# Shaping a Minibinder for a DUF1292 Protein

The target is a DUF1292 domain-containing protein from Paenibacillaceae.

Target sequence: MMRIERLNRLKETYGREIELIDGEGGTETFELLAEYRVGDAVYAALQTPDMRRNDEIAFFRVETRDDGSFELADIEDEDEWETAAEGYDELIFEESAGDRGSLE

Starting binder sequence: SRRLRMRNENLGEYLYIMKMERRLEKELRAALEEAGLSEEEIEEVLHRFRRAFRRAMRERREAQ

The two are predicted to dock like this:
């Protein structure tokens, strides 16, 4: 069906904790839970300590600027938001289900 | 410094709105439990609430 692939570009660039900055200079630190591709789009699942305490995850679309740097964008469309959230759940399920070495 | 840019114009406002949604969702769940709905029924209502909340956020931004 839909293929979901974990990416590591954000982790390699920023590490497991990422400081987000908005256009007015405001900052907040998030833990990077995953970066993953769903179809033609790339998403990031992020979480503050407060969100973790409440079993909440923030989803954003990952975009690459013309200079190669990354930027996070809001997912304004509710169907796209569900795609990102469900994609994350599927990614984690597949990884926790353990890919057996049957392909060896 | 290694800071990841968000296109949202105000990260503090974004986080505040998300906290408000979470608070409203918790209050809604409590009311549904008091009304005697099953867990399956509650989850369906909350799913619809989350979609409606996301739509309202989109419409607010489009009006700006």

All structures and binding outcomes here come from computed predictions, not from measurement.

## The two helices

Trial 1 puts alanine in place of Leu11, in the binder's first helix. Predicted affinity is far lower than for the starting design, which serves as the reference until a variant outranks it. Leucine rests against the target's Leu20, Asp22, Thr27 and Glu28. The alanine variant cannot be placed reliably, probably because a methyl group leaves this site unfilled.

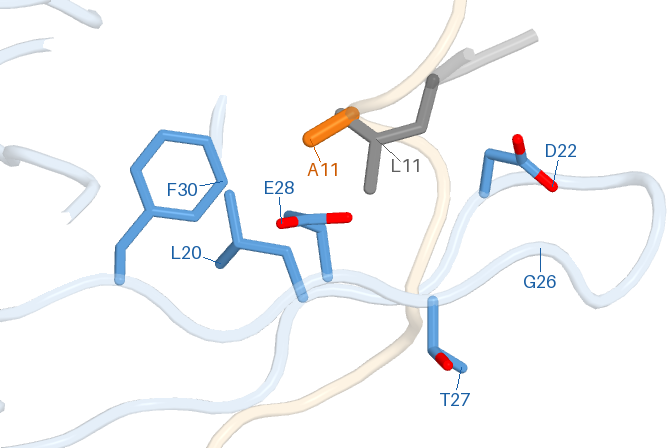
Alanine (orange) in place of Leu11 (gray), overlaid on the reference pose, with target residues including Leu20, Asp22 and Glu28 in blue. Only one of the repeated predictions is pictured each time, with dashes for its possible hydrogen bonds; the text counts only contacts that most of the models share.

Trial 2 tests glutamate in place of Arg58, in the second helix, and ranks lower. Arginine forms a salt bridge with target Glu78 and a hydrogen bond to the backbone of Glu76. Glutamate loses both and brings a negative charge beside Glu76, which likely repels it.

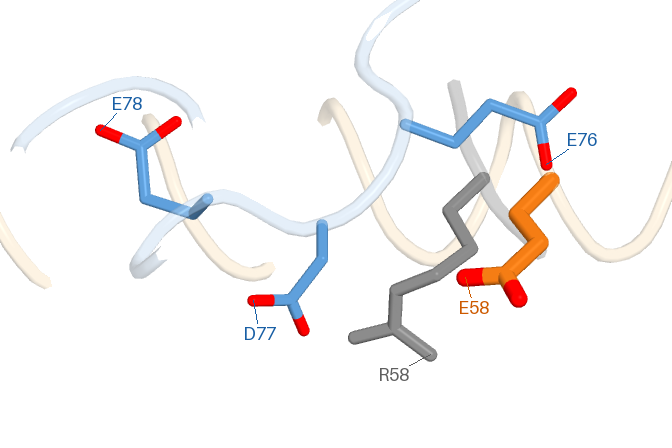
Glutamate in place of Arg58, near target Glu76, Asp77 and Glu78.

With asparagine in place of the binder's Tyr14, in the first helix, trial 3 scores far below the reference. The tyrosine ring lies against target Phe60. Small, polar asparagine presumably cannot replace that surface, and no dependable binding mode emerges.

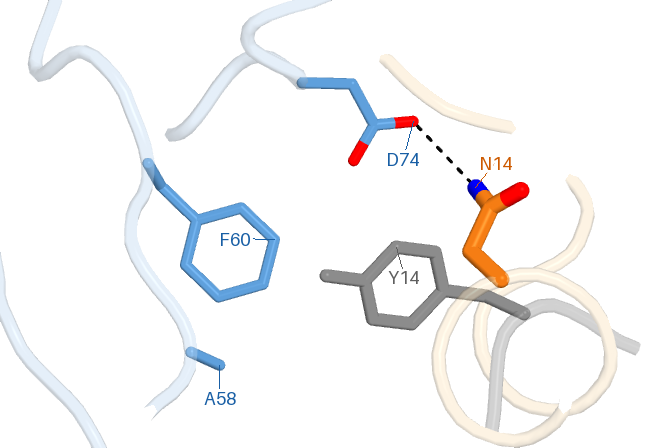
Asparagine in place of binder Tyr14, near target Ala58, Phe60 and Asp74.

Trial 4 combines arginine in place of binder Tyr14 with glycine in place of Arg54, in the second helix. Predicted affinity falls sharply. The new arginine still touches target Phe60 and pairs with Asp74, but glycine gives up contacts with target Glu78, Trp81 and the Ile75 backbone. Glycine also tends to destabilize helices, though neither mutation can be blamed alone.

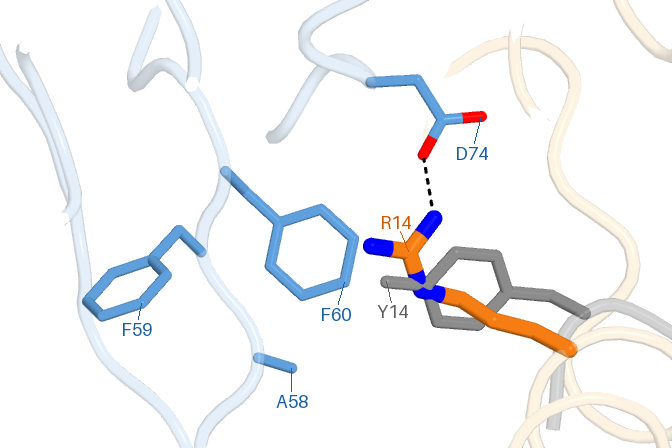
Arginine in place of binder Tyr14, near target Ala58, Phe59, Phe60 and Asp74.

## The strand and its surroundings

Trial 5 introduces tyrosine in place of Leu4, on the binder's strand, and ranks far lower. Leucine nestles among the target's Tyr14, Ile18, Leu20, Phe70 and Leu72, while its backbone hydrogen-bonds to Glu19 and Ile21. The variant has no trustworthy placement, suggesting that this hydrophobic pocket cannot accommodate a bulky ring with a polar tip.

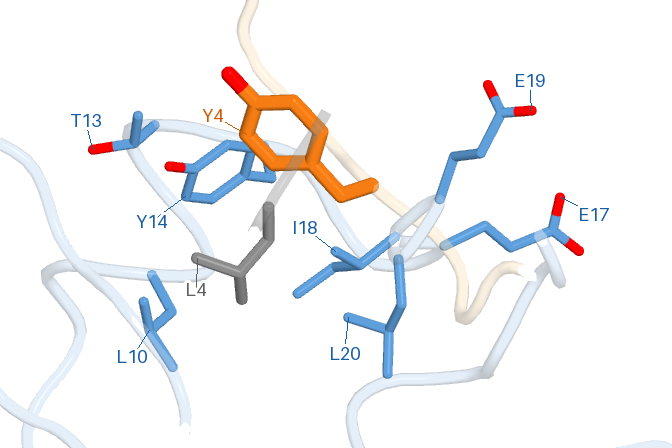
Tyrosine in place of Leu4, overlaid on the reference pose, near target Tyr14, Ile18 and Leu20.

In trial 6, isoleucine in place of Leu11 is predicted to impair binding severely. It keeps contact with target Leu20, Asp22 and Glu28 but trades Thr27 for Phe30. Farther along the helix, binder Arg22 loses target Asp50 and Asn54. Since the two side chains are equal in size, branching next to the backbone may be shifting how the helix sits.

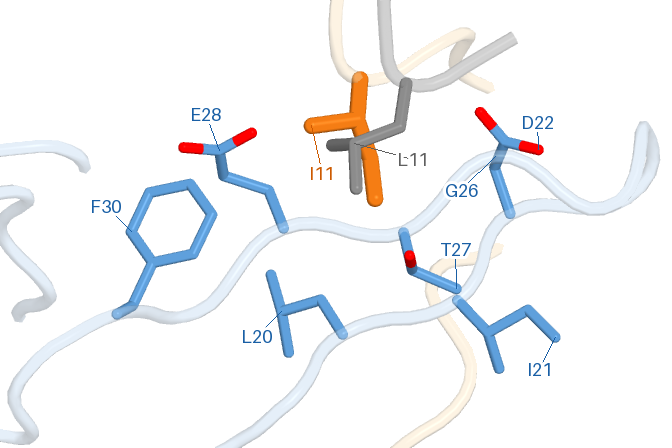
Isoleucine in place of Leu11, near target Leu20, Asp22, Thr27, Glu28 and Phe30.

Trial 7 uses valine in place of Leu11, and predicted affinity is much lower. Leucine's fit against target Leu20 and Glu28 gives way to an uncertain pose. Valine is both shorter and branched at the beta carbon. Together with alanine and isoleucine, it suggests that this site needs leucine's shape as well as its bulk.

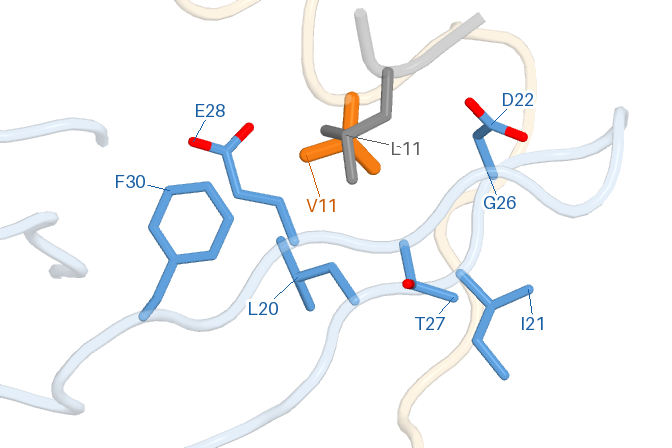
Valine in place of Leu11, near target Leu20, Asp22, Glu28 and Phe30.

Trial 8 sets leucine in place of Met6, on the strand, and predicted affinity rises. Leucine preserves methionine's backbone hydrogen bonding with target Ile21 and its contact with Phe60, and adds Leu72 and Ala73. Its branched tip appears to fill this nonpolar patch better. Binder Met18 also gains contact with target Met51. This variant becomes the reference.

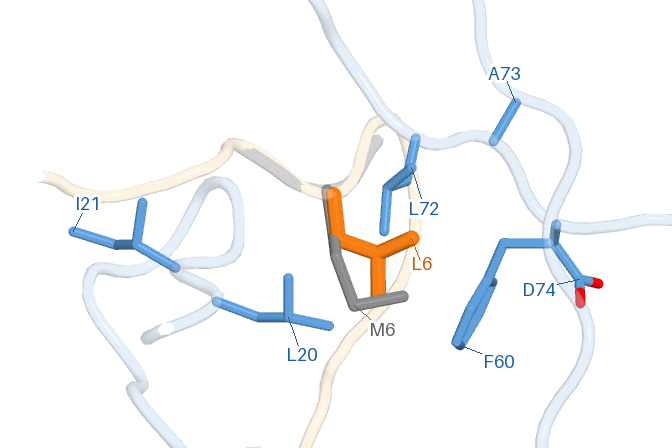
Leucine in place of Met6, near target Ile21, Phe60, Leu72 and Ala73.

Proline in place of Arg2, in the loop before the strand, leaves predicted affinity essentially unchanged in trial 9. Either residue leans on the target's Tyr14, so the positive charge seems dispensable here. The reference keeps arginine.

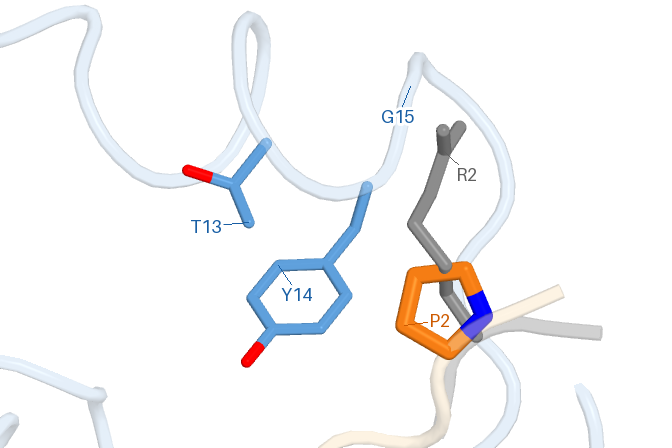
Proline in place of Arg2, near target Thr13, Tyr14 and Gly15.

## The acidic surface and the strand pockets

Trial 10 has histidine in place of Lys19, in the first helix, and scores below the reference. Lysine only grazes target Asp50, whereas histidine hydrogen-bonds to Glu56. However, binder Arg22 loses its salt bridges to both of those acids. That loss may outweigh the new bond and some added packing against target Phe30 and Ala58.

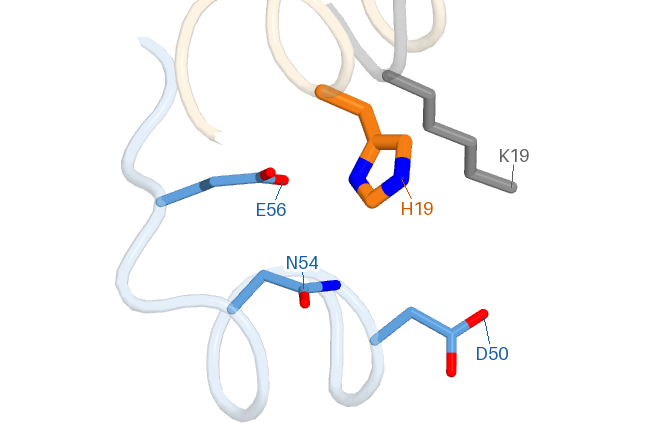
Histidine in place of Lys19, near target Asp50, Asn54 and Glu56.

With tyrosine in place of Arg51, in the second helix, predicted affinity falls in trial 11. Arginine forms salt bridges with target Asp79 and Glu82. Tyrosine instead rests on Glu78, which loses its salt bridge to binder Arg55. A neutral ring seems a poor substitute for positive charge on such an acidic surface.

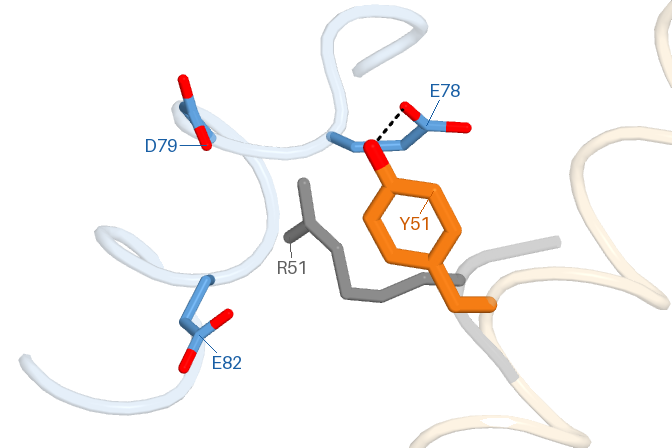
Tyrosine in place of Arg51, near target Glu78, Asp79 and Glu82.

Trial 12, with isoleucine in place of Leu4, ranks about level with the reference. Isoleucine touches the same pocket residues and maintains backbone pairing with target Glu19 and Ile21. Beta branching generally suits strands better than helices, which may explain why this exchange is tolerated here but not at binder position 11. Leu4 stays.

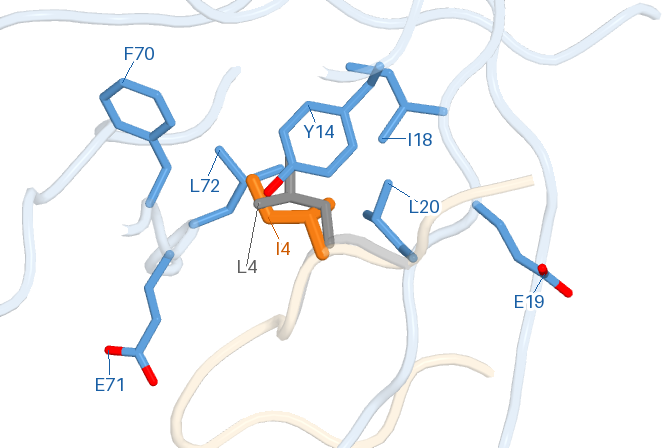
Isoleucine in place of Leu4, near target Tyr14, Ile18, Leu20, Phe70 and Leu72.

In trial 13, tyrosine in place of Arg55, in the second helix, is predicted to impair binding. Arginine pairs with target Glu78, while tyrosine finds no lasting partner. The neighboring salt bridges rearrange: binder Arg54 gains target Glu78, but binder Arg58 loses it and binder Arg51 loses target Glu82. These arginines appear to work as a network.

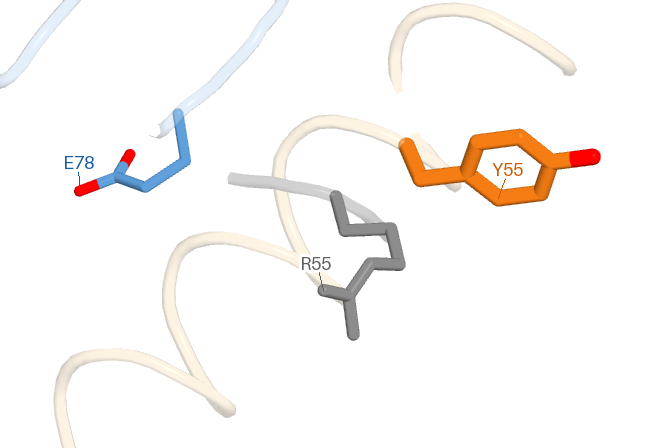
Tyrosine in place of Arg55, near target Glu78.

Trial 14 pairs valine in place of Leu6 with methionine in place of Lys19, and ranks lower. The shorter valine retains target Phe60 and Leu72 but no longer reaches Ala73. Methionine exchanges lysine's glancing contact with target Asp50 for Met51 and Glu56, and binder Asn8 gains hydrogen bonds to target Gly23 and Asp74. Looser strand packing could outweigh these gains, but the mutations' effects cannot be separated.

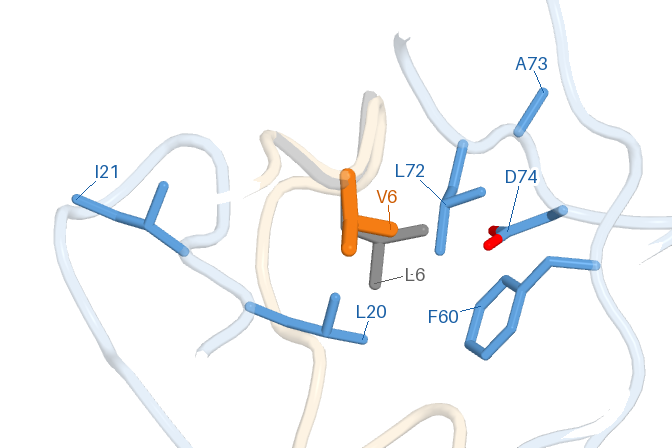
Valine in place of Leu6, near target Phe60, Leu72 and Ala73.

## The loops and the second helix

Trial 15 alters the loop after the strand, with isoleucine in place of Glu9 and serine in place of Asn10. The pair is predicted to improve binding. Glutamate sits near the similarly charged target Asp74, whereas isoleucine lies against it without that conflict. Serine drops asparagine's hydrogen bond to target Glu24, and binder Arg7 gains contact with target Ala73. Relief of repulsion is a plausible cause, though neither mutation is tested alone. Both enter the reference.

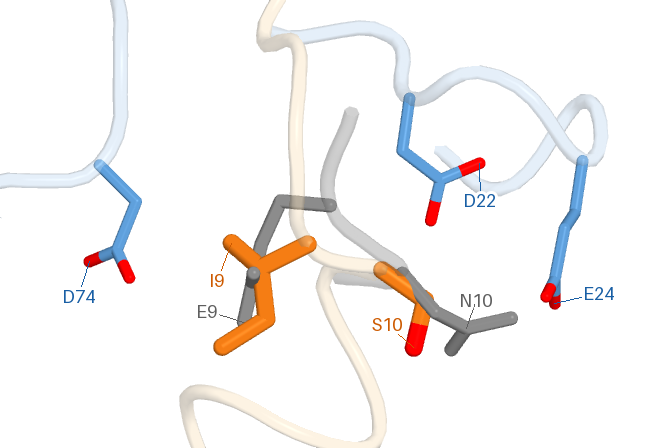
Isoleucine in place of Glu9 and serine in place of Asn10, near target Asp22, Glu24 and Asp74.

Trial 16 puts arginine in place of Asn8, in the same loop, and leucine in place of Arg54. Predicted affinity falls steeply. In the reference, Asn8 merely brushes target Glu76 and Arg54 lies against target Trp81. The variant cannot be positioned with confidence, so its contacts offer no explanation. Arg54 is also replaced in trial 4, but never on its own.

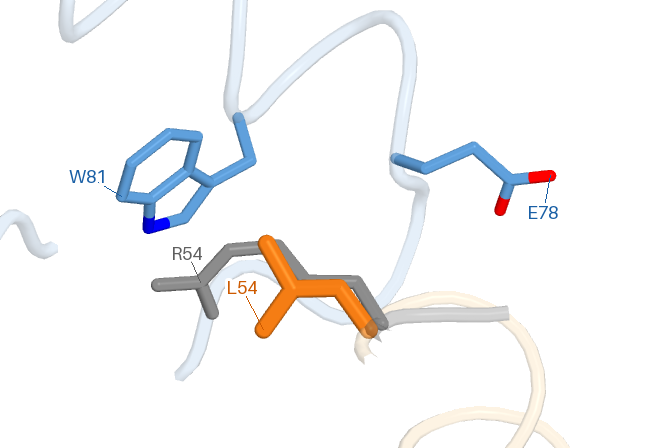
Leucine in place of Arg54, overlaid on the reference pose, near target Glu78 and Trp81.

Trial 17 tests proline in place of Arg3, just before the strand, and scores about the same as the reference. Proline keeps arginine's contacts with target Glu19 and Ile21 but loses the salt bridge to Glu19, which apparently adds little overall. The mutation is not carried forward.

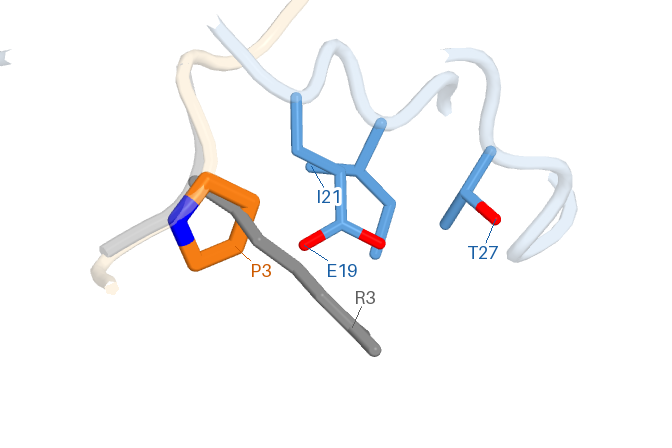
Proline in place of Arg3, near target Glu19, Ile21 and Thr27.

## The whole interface

The best design comes from trial 15 and ranks higher than the start. It carries leucine in place of Met6, isoleucine in place of Glu9 and serine in place of Asn10.

Final binder sequence: SRRLRLRNISLGEYLYIMKMERRLEKELRAALEEAGLSEEEIEEVLHRFRRAFRRAMRERREAQ

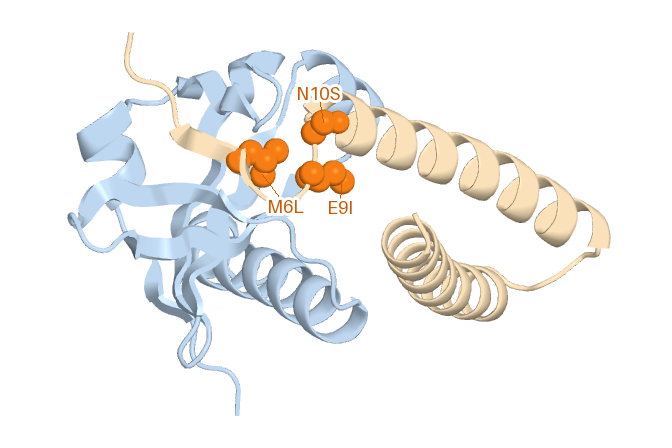
The final complex, with the target pale blue, the binder pale orange and the side chains that differ from the start as orange spheres.

The predictions favor a binder whose strand pairs with the target's backbone and anchors itself with aliphatic side chains. Binder position 4 accepts leucine or isoleucine but not tyrosine, and position 6 does best with leucine, which reaches target Phe60, Leu72 and Ala73. In the first helix, they favor leucine specifically at position 11, over smaller or beta-branched residues, and tyrosine at position 14, against target Phe60.

Around these anchors, the predictions favor positive charge facing the target's acids, with arginine at binder positions 51, 55 and 58. Keeping Lys19 is also favored, while the evidence for Arg22 and Arg54 is indirect. The uncharged pair Ile9 and Ser10 suits the loop near target Asp74, and binder positions 2 and 3 each tolerate proline. The changes to avoid are placing negative charge beside the target's acids, trading the second helix's salt bridges for aromatic rings, and gaining a new contact at the expense of a neighbor's salt bridges.